The target is a DUF4177 domain-containing protein from Streptomyces.

Target sequence: MSGQGQWEYRFASLVVDAGDWDMQVNDMLAAWGAQGWEPVNHTALADREGFPVHFTFLFRHHVA

Starting nanobody, numbered sequentially along the chain: QVQLVESGGGVVQPGRSLRLSCAASGSLFTMYKIGWYRQAPGKQRELVASIYVRGGKINYADSVKGRFTISRDNSKNTMYLQMNSLKPEDTAVYYCYAKVLILYDDMYSYFIDYWGQGTQVTVSS

Every structure and binding outcome here is a computed prediction, with no laboratory measurement behind it.

Q: The baseline, meaning the best design so far, begins as the starting nanobody. What happens with isoleucine in place of its Thr30, a CDR1 residue with no steady target contact?

A: Predicted affinity holds about level, and the baseline stays. Ile30 finds no lasting contact either, so its added hydrophobic surface probably goes unused.

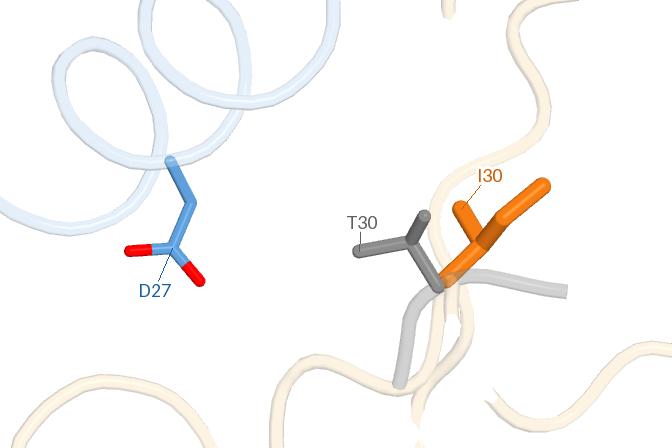
Isoleucine in place of Thr30 near target Asp27, with the old side chain gray, the new one orange and target residues blue. Each close-up shows one of several predicted models, with close polar atoms joined by dashes; a bond that most other predictions lack is treated as absent in the text.

Q: In CDR3, Leu101 rests against the target's Met28. How does a mutant with histidine there fare?

A: Predicted affinity falls, and the swap is dropped. The mutant has no reliable modelled pose. A polar ring is probably a poorer partner than leucine for the greasy methionine side chain.

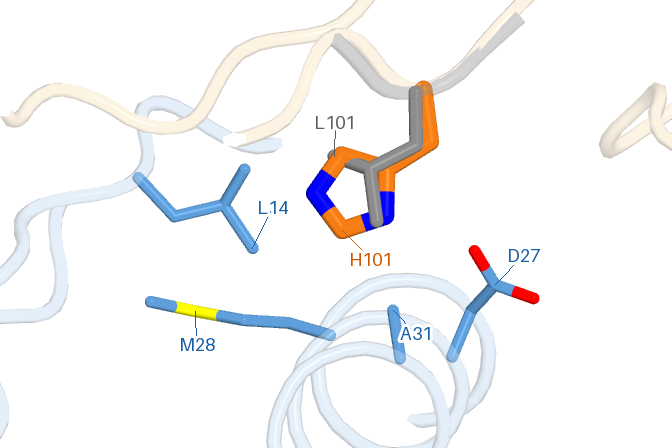
Histidine in place of Leu101, with target Leu14, Asp27, Met28 and Ala31.

Q: CDR1's Tyr32 hydrogen-bonds to target Asp20 and lies against Met23, Gln24 and Asp27. In CDR3, Ile102 has no steady contact and Tyr108 leans on target Ser13. What follows from threonine in place of Tyr32, valine in place of Ile102 and proline in place of Tyr108?

A: Predicted affinity rises sharply, and this mutant becomes the baseline. The pose shifts. Thr32 touches only Asp27, Val102 stays free, and Pro108 sits against target Ala31 and Trp32, with a backbone hydrogen bond to the latter. The binder's Lys33 gains a salt bridge to Asp20, its Lys99 reaches Gln24 and its Met107 meets Arg10. Meanwhile, binder Leu103 leaves Ala31, and binder Ser109 loses its backbone bond to Ser13 and its packing with Met28. A smaller residue at 32 and a rigid proline may permit a better seating, but no swap can be credited alone.

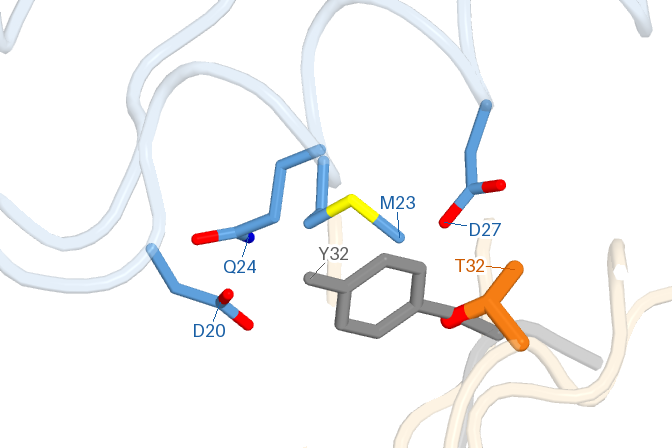
Threonine in place of Tyr32, with target Asp20, Met23, Gln24 and Asp27.

Q: Tyr52 in CDR2 now hydrogen-bonds to target Asp20 and lies against it and Met23. In CDR3, Pro108 holds target Ala31 and Trp32, and Phe111 contacts Leu14 and Gln24. What about histidine in place of Tyr52, valine in place of Pro108 and leucine in place of Phe111?

A: The mutant is set aside because predicted affinity falls. In a shifted pose, His52 keeps Met23 but bonds to Asp27, Val108 only grazes Ser13, and Leu111 keeps the old partners. Binder Leu103 picks up Ala31 and Trp32, and Met107 makes a backbone bond to Ser13. However, Lys99 leaves Gln24, and target Arg10 loses both Met107 and its salt bridge to binder Asp105. Undoing part of the new seating may be the cost.

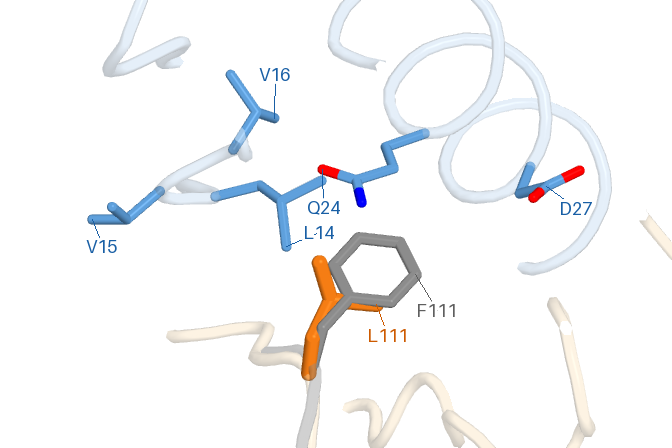
Leucine in place of Phe111, with target Leu14, Val15, Val16, Gln24 and Asp27.

Q: In CDR1, Thr32 touches target Asp27 and Lys33 pairs with Asp20, while CDR3's Pro108 meets target Ala31 and Trp32. What comes of tyrosine in place of Thr32 and arginine in place of both Lys33 and Pro108?

A: A steep fall in predicted affinity leaves the baseline unchanged. No dependable pose emerges. Arginine keeps the charge at 33, but all these swaps add bulk, which the shifted interface may not accommodate.

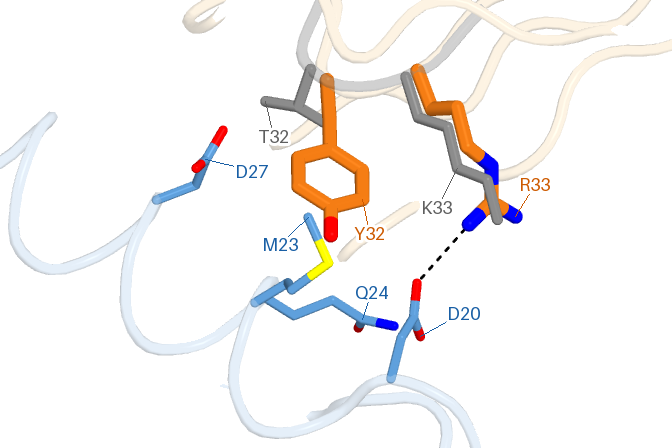
Tyrosine in place of Thr32 and arginine in place of Lys33, with target Asp20, Met23, Gln24 and Asp27.

Q: Within CDR3, Leu101 now just brushes target Asp27, Met28 and Ala31. Asp105 has a salt bridge and a backbone hydrogen bond to Arg10, and Phe111 lies on Leu14 and Gln24. What is the effect of glutamine in place of Leu101, asparagine in place of Asp105 and tyrosine in place of Phe111?

A: Predicted affinity falls far, and none is kept. The binding mode is uncertain. Asparagine removes the charge facing Arg10, and the other swaps bring polar groups toward hydrophobic residues, so any of them could be responsible.

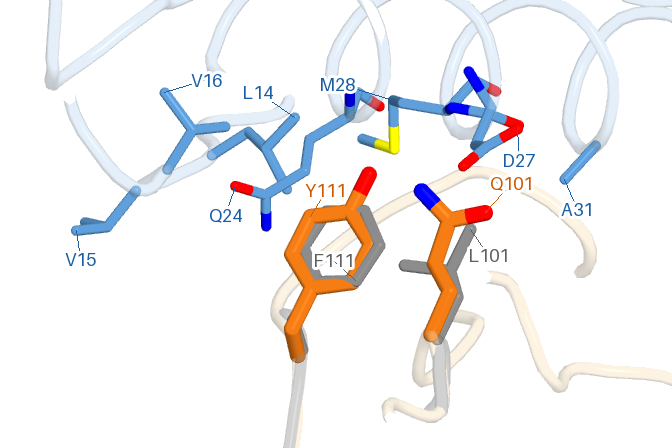
Tyrosine in place of Phe111 and glutamine in place of Leu101, laid onto the baseline pose with target Leu14, Gln24, Asp27 and Met28.

Q: With the same CDR3 contacts as a starting point, how do phenylalanine in place of Leu101 and serine in place of Phe111 compare?

A: They bring a large fall in predicted affinity and are discarded. The mutant cannot be placed with confidence. Serine would leave target Leu14 poorly covered, while a ring at 101 might crowd the helix carrying Met28.

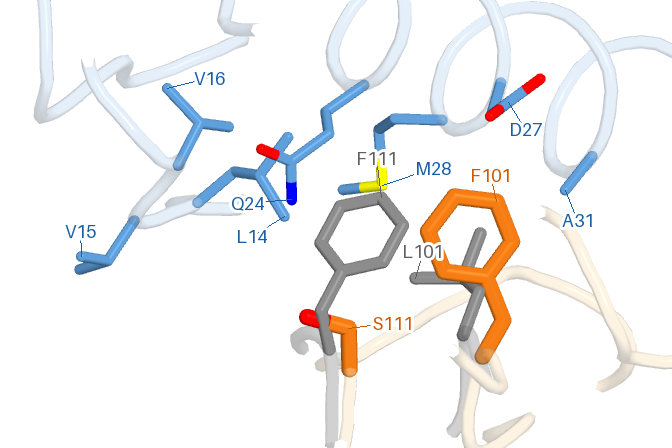
Serine in place of Phe111 and phenylalanine in place of Leu101, laid onto the baseline pose with target Leu14, Gln24, Asp27 and Met28.

Q: CDR1's Phe29 has no steady contact, Thr32 touches target Asp27, and CDR3's Asp105 pairs with Arg10. What happens with serine in place of both Phe29 and Thr32, and glutamate in place of Asp105?

A: Predicted affinity hardly moves, so the baseline stands. Ser29 remains free, Ser32 hydrogen-bonds to Asp27, and binder Phe111 also reaches Asp27, but Glu105 only skims Arg10. Gains and losses may cancel.

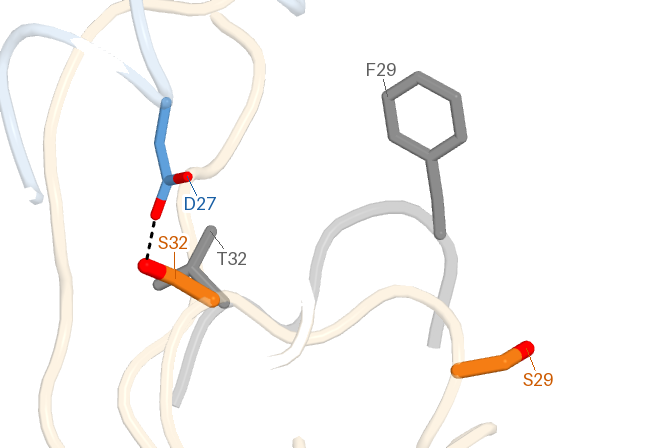
Serine in place of Thr32 and of Phe29, with target Asp27.

Q: CDR3's Lys99 forms a salt bridge with target Asp17 and touches Gln24, and Pro108 sits on target Ala31 and Trp32. What about tyrosine in place of Lys99 and valine in place of Pro108?

A: Predicted affinity falls heavily, and neither swap is retained. No trustworthy pose is found. An earlier mutant with Val108 still had one, which casts suspicion on losing the charge opposite Asp17, though the accompanying swaps differ.

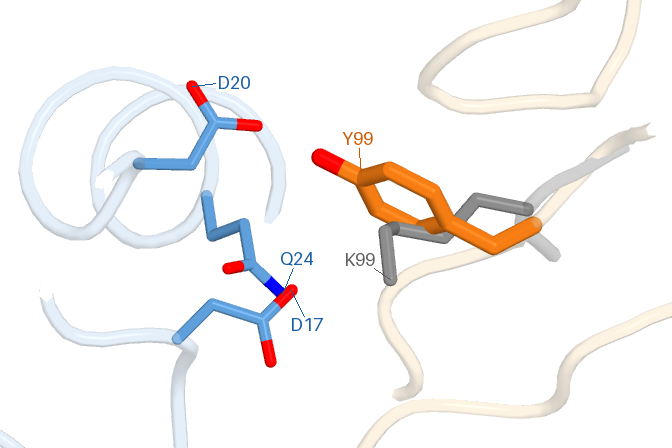
Tyrosine in place of Lys99, laid onto the baseline pose with target Asp17, Asp20 and Gln24.

Q: Lys33 in CDR1 pairs with target Asp20, Gly55 in CDR2 has no steady contact, and Pro108 in CDR3 meets target Ala31 and Trp32. What results from valine in place of Lys33, serine in place of Gly55 and leucine in place of Pro108?

A: The baseline survives, as predicted affinity falls a long way. The pose is unresolved. Valine cannot form the salt bridge, and leucine lacks proline's hold on the backbone, so both are plausible causes.

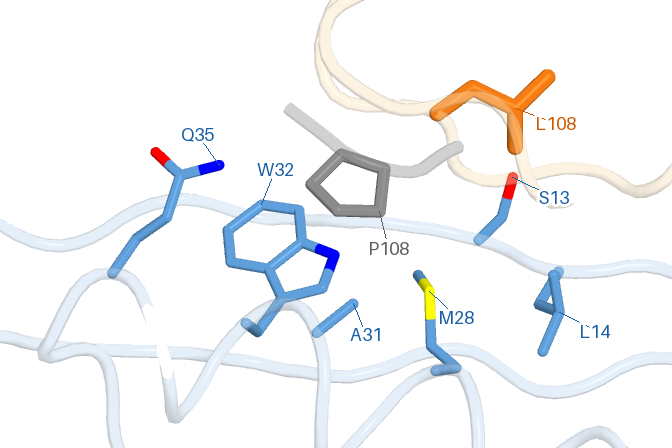
Leucine in place of Pro108, laid onto the baseline pose with target Ser13, Met28, Ala31 and Trp32.

Q: Neither Phe29 in CDR1 nor Ile112 in CDR3 steadily touches the target. What do serine in place of Phe29 and valine in place of Ile112 do?

A: Predicted affinity rises, and both enter the baseline. Neither new residue makes steady contact, so contacts do not explain the gain. An effect on loop shape is possible, but it cannot be assigned to either swap.

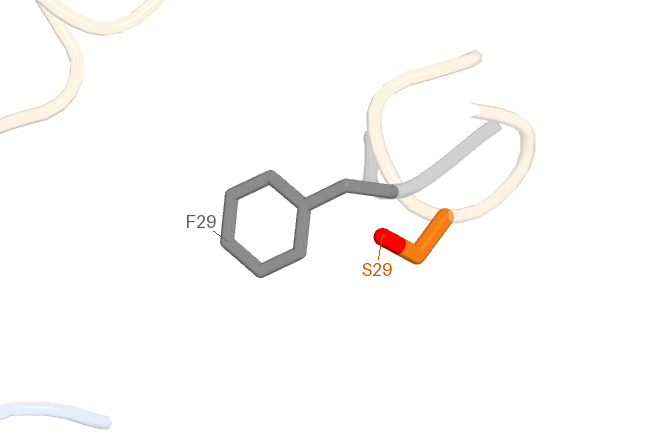
Serine in place of Phe29, with no target residue close enough to draw.

Q: CDR2's Tyr52 engages target Asp20 and Met23, and CDR3's Phe111 covers Leu14 and Gln24. How does a mutant fare with isoleucine in place of Tyr52 and methionine in place of Phe111?

A: Its predicted affinity falls markedly, and it is dropped. No convincing pose remains. Isoleucine cannot supply the side-chain hydrogen bond to Asp20, and flexible methionine may cover Leu14 less well than a flat ring.

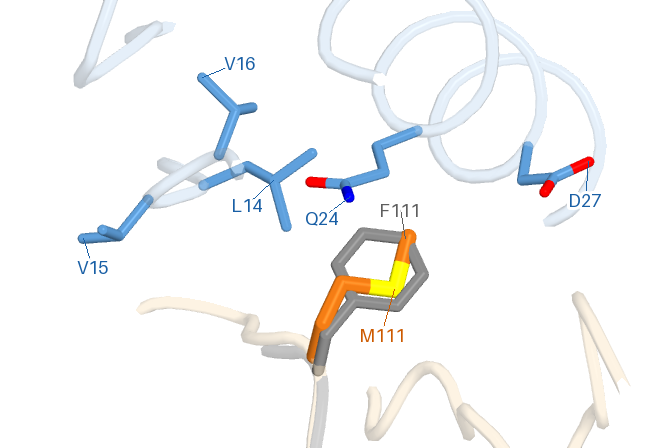
Methionine in place of Phe111, with target Leu14, Val15, Val16, Gln24 and Asp27.

Q: Gly55 in CDR2 has no lasting target contact. What happens with valine in its place?

A: This swap raises predicted affinity and joins the baseline. Val55 makes no steady contact, while binder Arg54 leaves target Ala30 and binder Asp106 loses a backbone hydrogen bond to Gln35. These losses do not account for the rise. Valine may restrict a flexible loop.

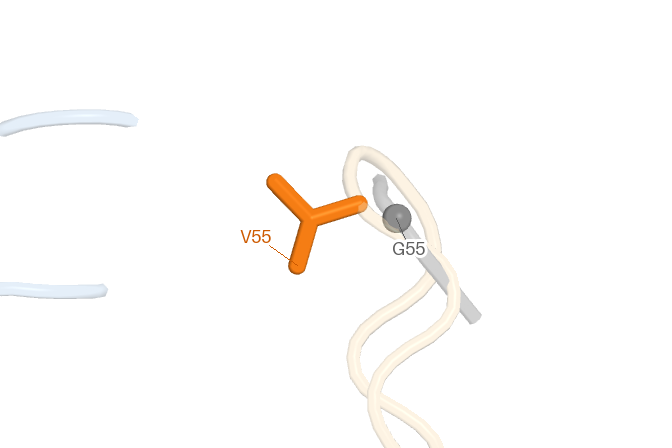
Valine in place of Gly55, with no target residue near enough to show.

Q: Nearby in CDR2, Val53 also lacks a steady contact. What about isoleucine in its place?

A: Predicted affinity is essentially unchanged, and valine stays. Ile53 does not engage the target either. Binder Arg54 regains Ala30, a contact that seems to matter little.

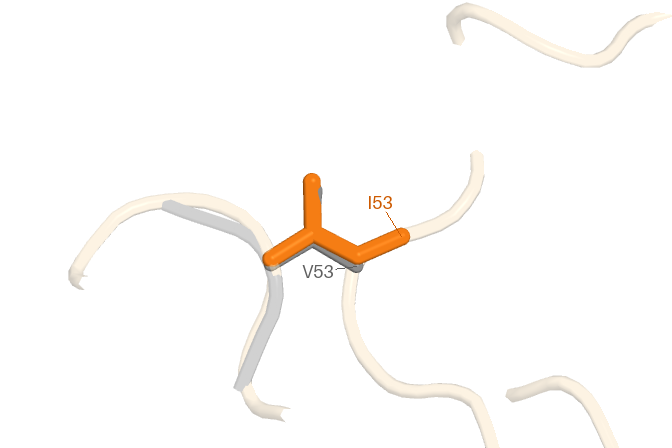
Isoleucine in place of Val53, with no target residue within drawing range.

Q: CDR3's Ser109 lightly touches target Ser13, Leu14 and Met28. What does arginine in its place do?

A: It lowers predicted affinity and is not kept. Arg109 lies against target Trp32 and hydrogen-bonds to the backbone of Phe11, but it also brings positive charge close to Arg10. Binder Asp105 loses its salt bridge and packing with Arg10, and Met107 loses that contact too. Repulsion and displacement probably outweigh the new contacts.

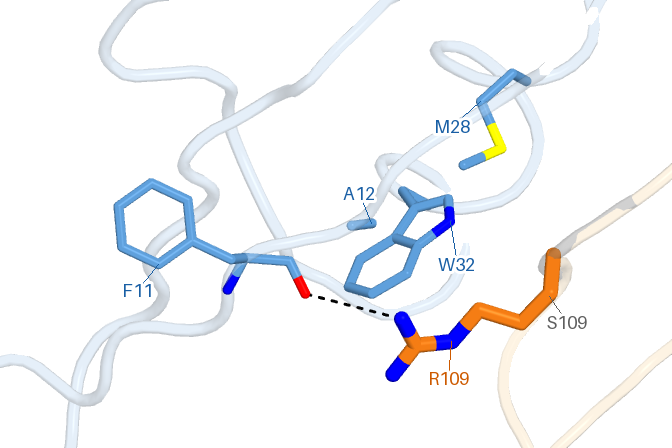
Arginine in place of Ser109, with target Phe11, Ala12, Met28 and Trp32.

Q: CDR1's Lys33 pairs with target Asp20, while CDR2's Val53 has no steady partner. What if isoleucine takes the place of both?

A: Predicted affinity falls, so the baseline holds. Ile33 only brushes Asp20, and Ile53 remains free. Since Ile53 alone made little difference, the lost salt bridge is the likely cause.

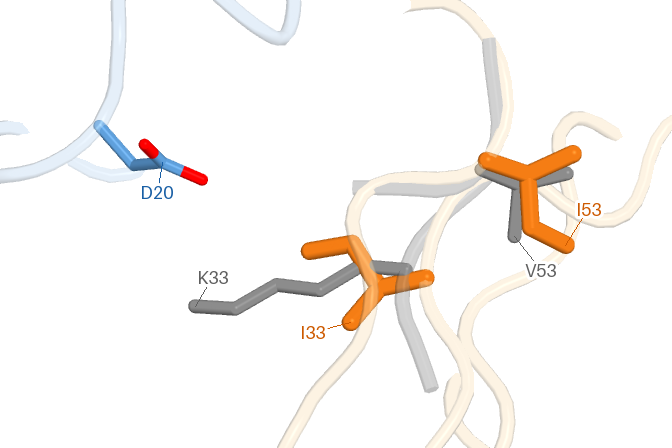
Isoleucine in place of Lys33 and of Val53, with target Asp20.

Q: Thr32 in CDR1 touches target Asp27, Tyr52 in CDR2 engages Asp20 and Met23, and Asp105 in CDR3 holds Arg10. What comes of serine in place of Thr32, arginine in place of Tyr52 and glutamate in place of Asp105?

A: With predicted affinity falling, none carries forward. Ser32 hydrogen-bonds to Asp27, Glu105 keeps only the backbone bond to Arg10, and binder Arg54 regains Ala30. Arg52 touches Met23 and forms a salt bridge with Asp20, while binder Lys33 loses its own. Ser32 and Glu105 appeared earlier in a neutral mutant, so competition between Arg52 and Lys33 is a plausible but unproven cause.

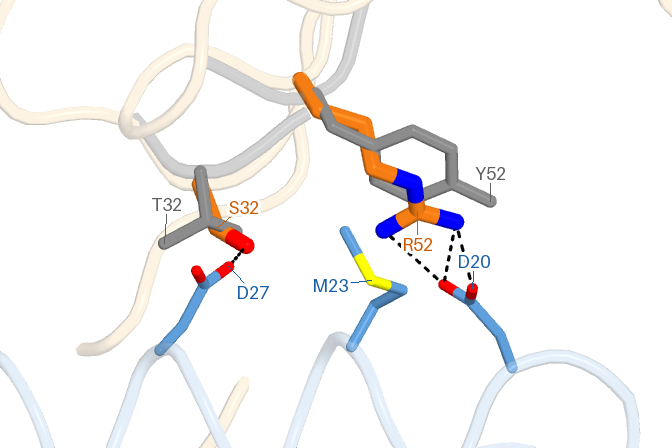
Arginine in place of Tyr52 and serine in place of Thr32, with target Asp20, Met23 and Asp27.

The best design overall carries Ser29, Thr32, Val55, Val102, Pro108 and Val112. Its predicted affinity is far above that of the starting nanobody, and its modelled interface is moderately confident.

Final sequence: QVQLVESGGGVVQPGRSLRLSCAASGSLSTMTKIGWYRQAPGKQRELVASIYVRVGKINYADSVKGRFTISRDNSKNTMYLQMNSLKPEDTAVYYCYAKVLVLYDDMPSYFVDYWGQGTQVTVSS

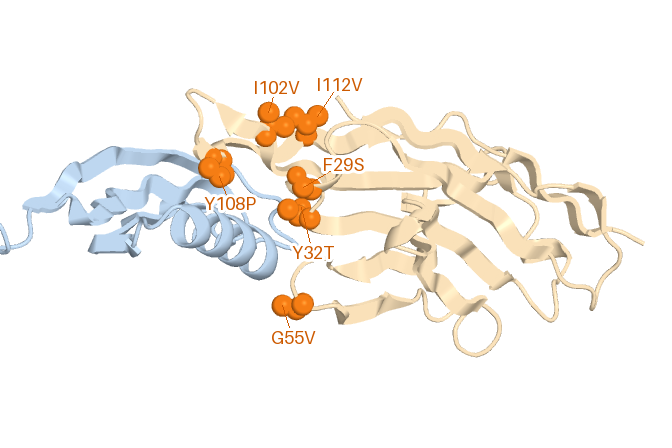
The whole final complex, with the target pale blue, the binder pale orange and side chains that differ from the start as orange spheres.

The predictions favor a binder that matches this target's charges: Lys33 opposite target Asp20, Lys99 opposite Asp17, Arg54 opposite Asp27 and Asp105 opposite Arg10. Lys33 has the clearest support, while Arg54 was never varied. Tyr52 adds a hydrogen bond to Asp20 and a ring against Met23, and a small hydroxyl-bearing residue at binder position 32 suits Asp27.

In CDR3, they favor hydrophobic contacts: Leu101 on target Met28, Phe111 on Leu14 and Gln24, Pro108 on Ala31 and Trp32, and Met107 among Arg10, Trp32, Gln35 and Trp37. Every mutant that replaces Pro108, Phe111 or Tyr52 loses predicted affinity, though always alongside other swaps. The predictions argue against histidine at 101, arginine at 109 near target Arg10, and removing the lysines' charges. They also favor Val55 and the pairing of Ser29 with Val112, although none of these steadily touches the target.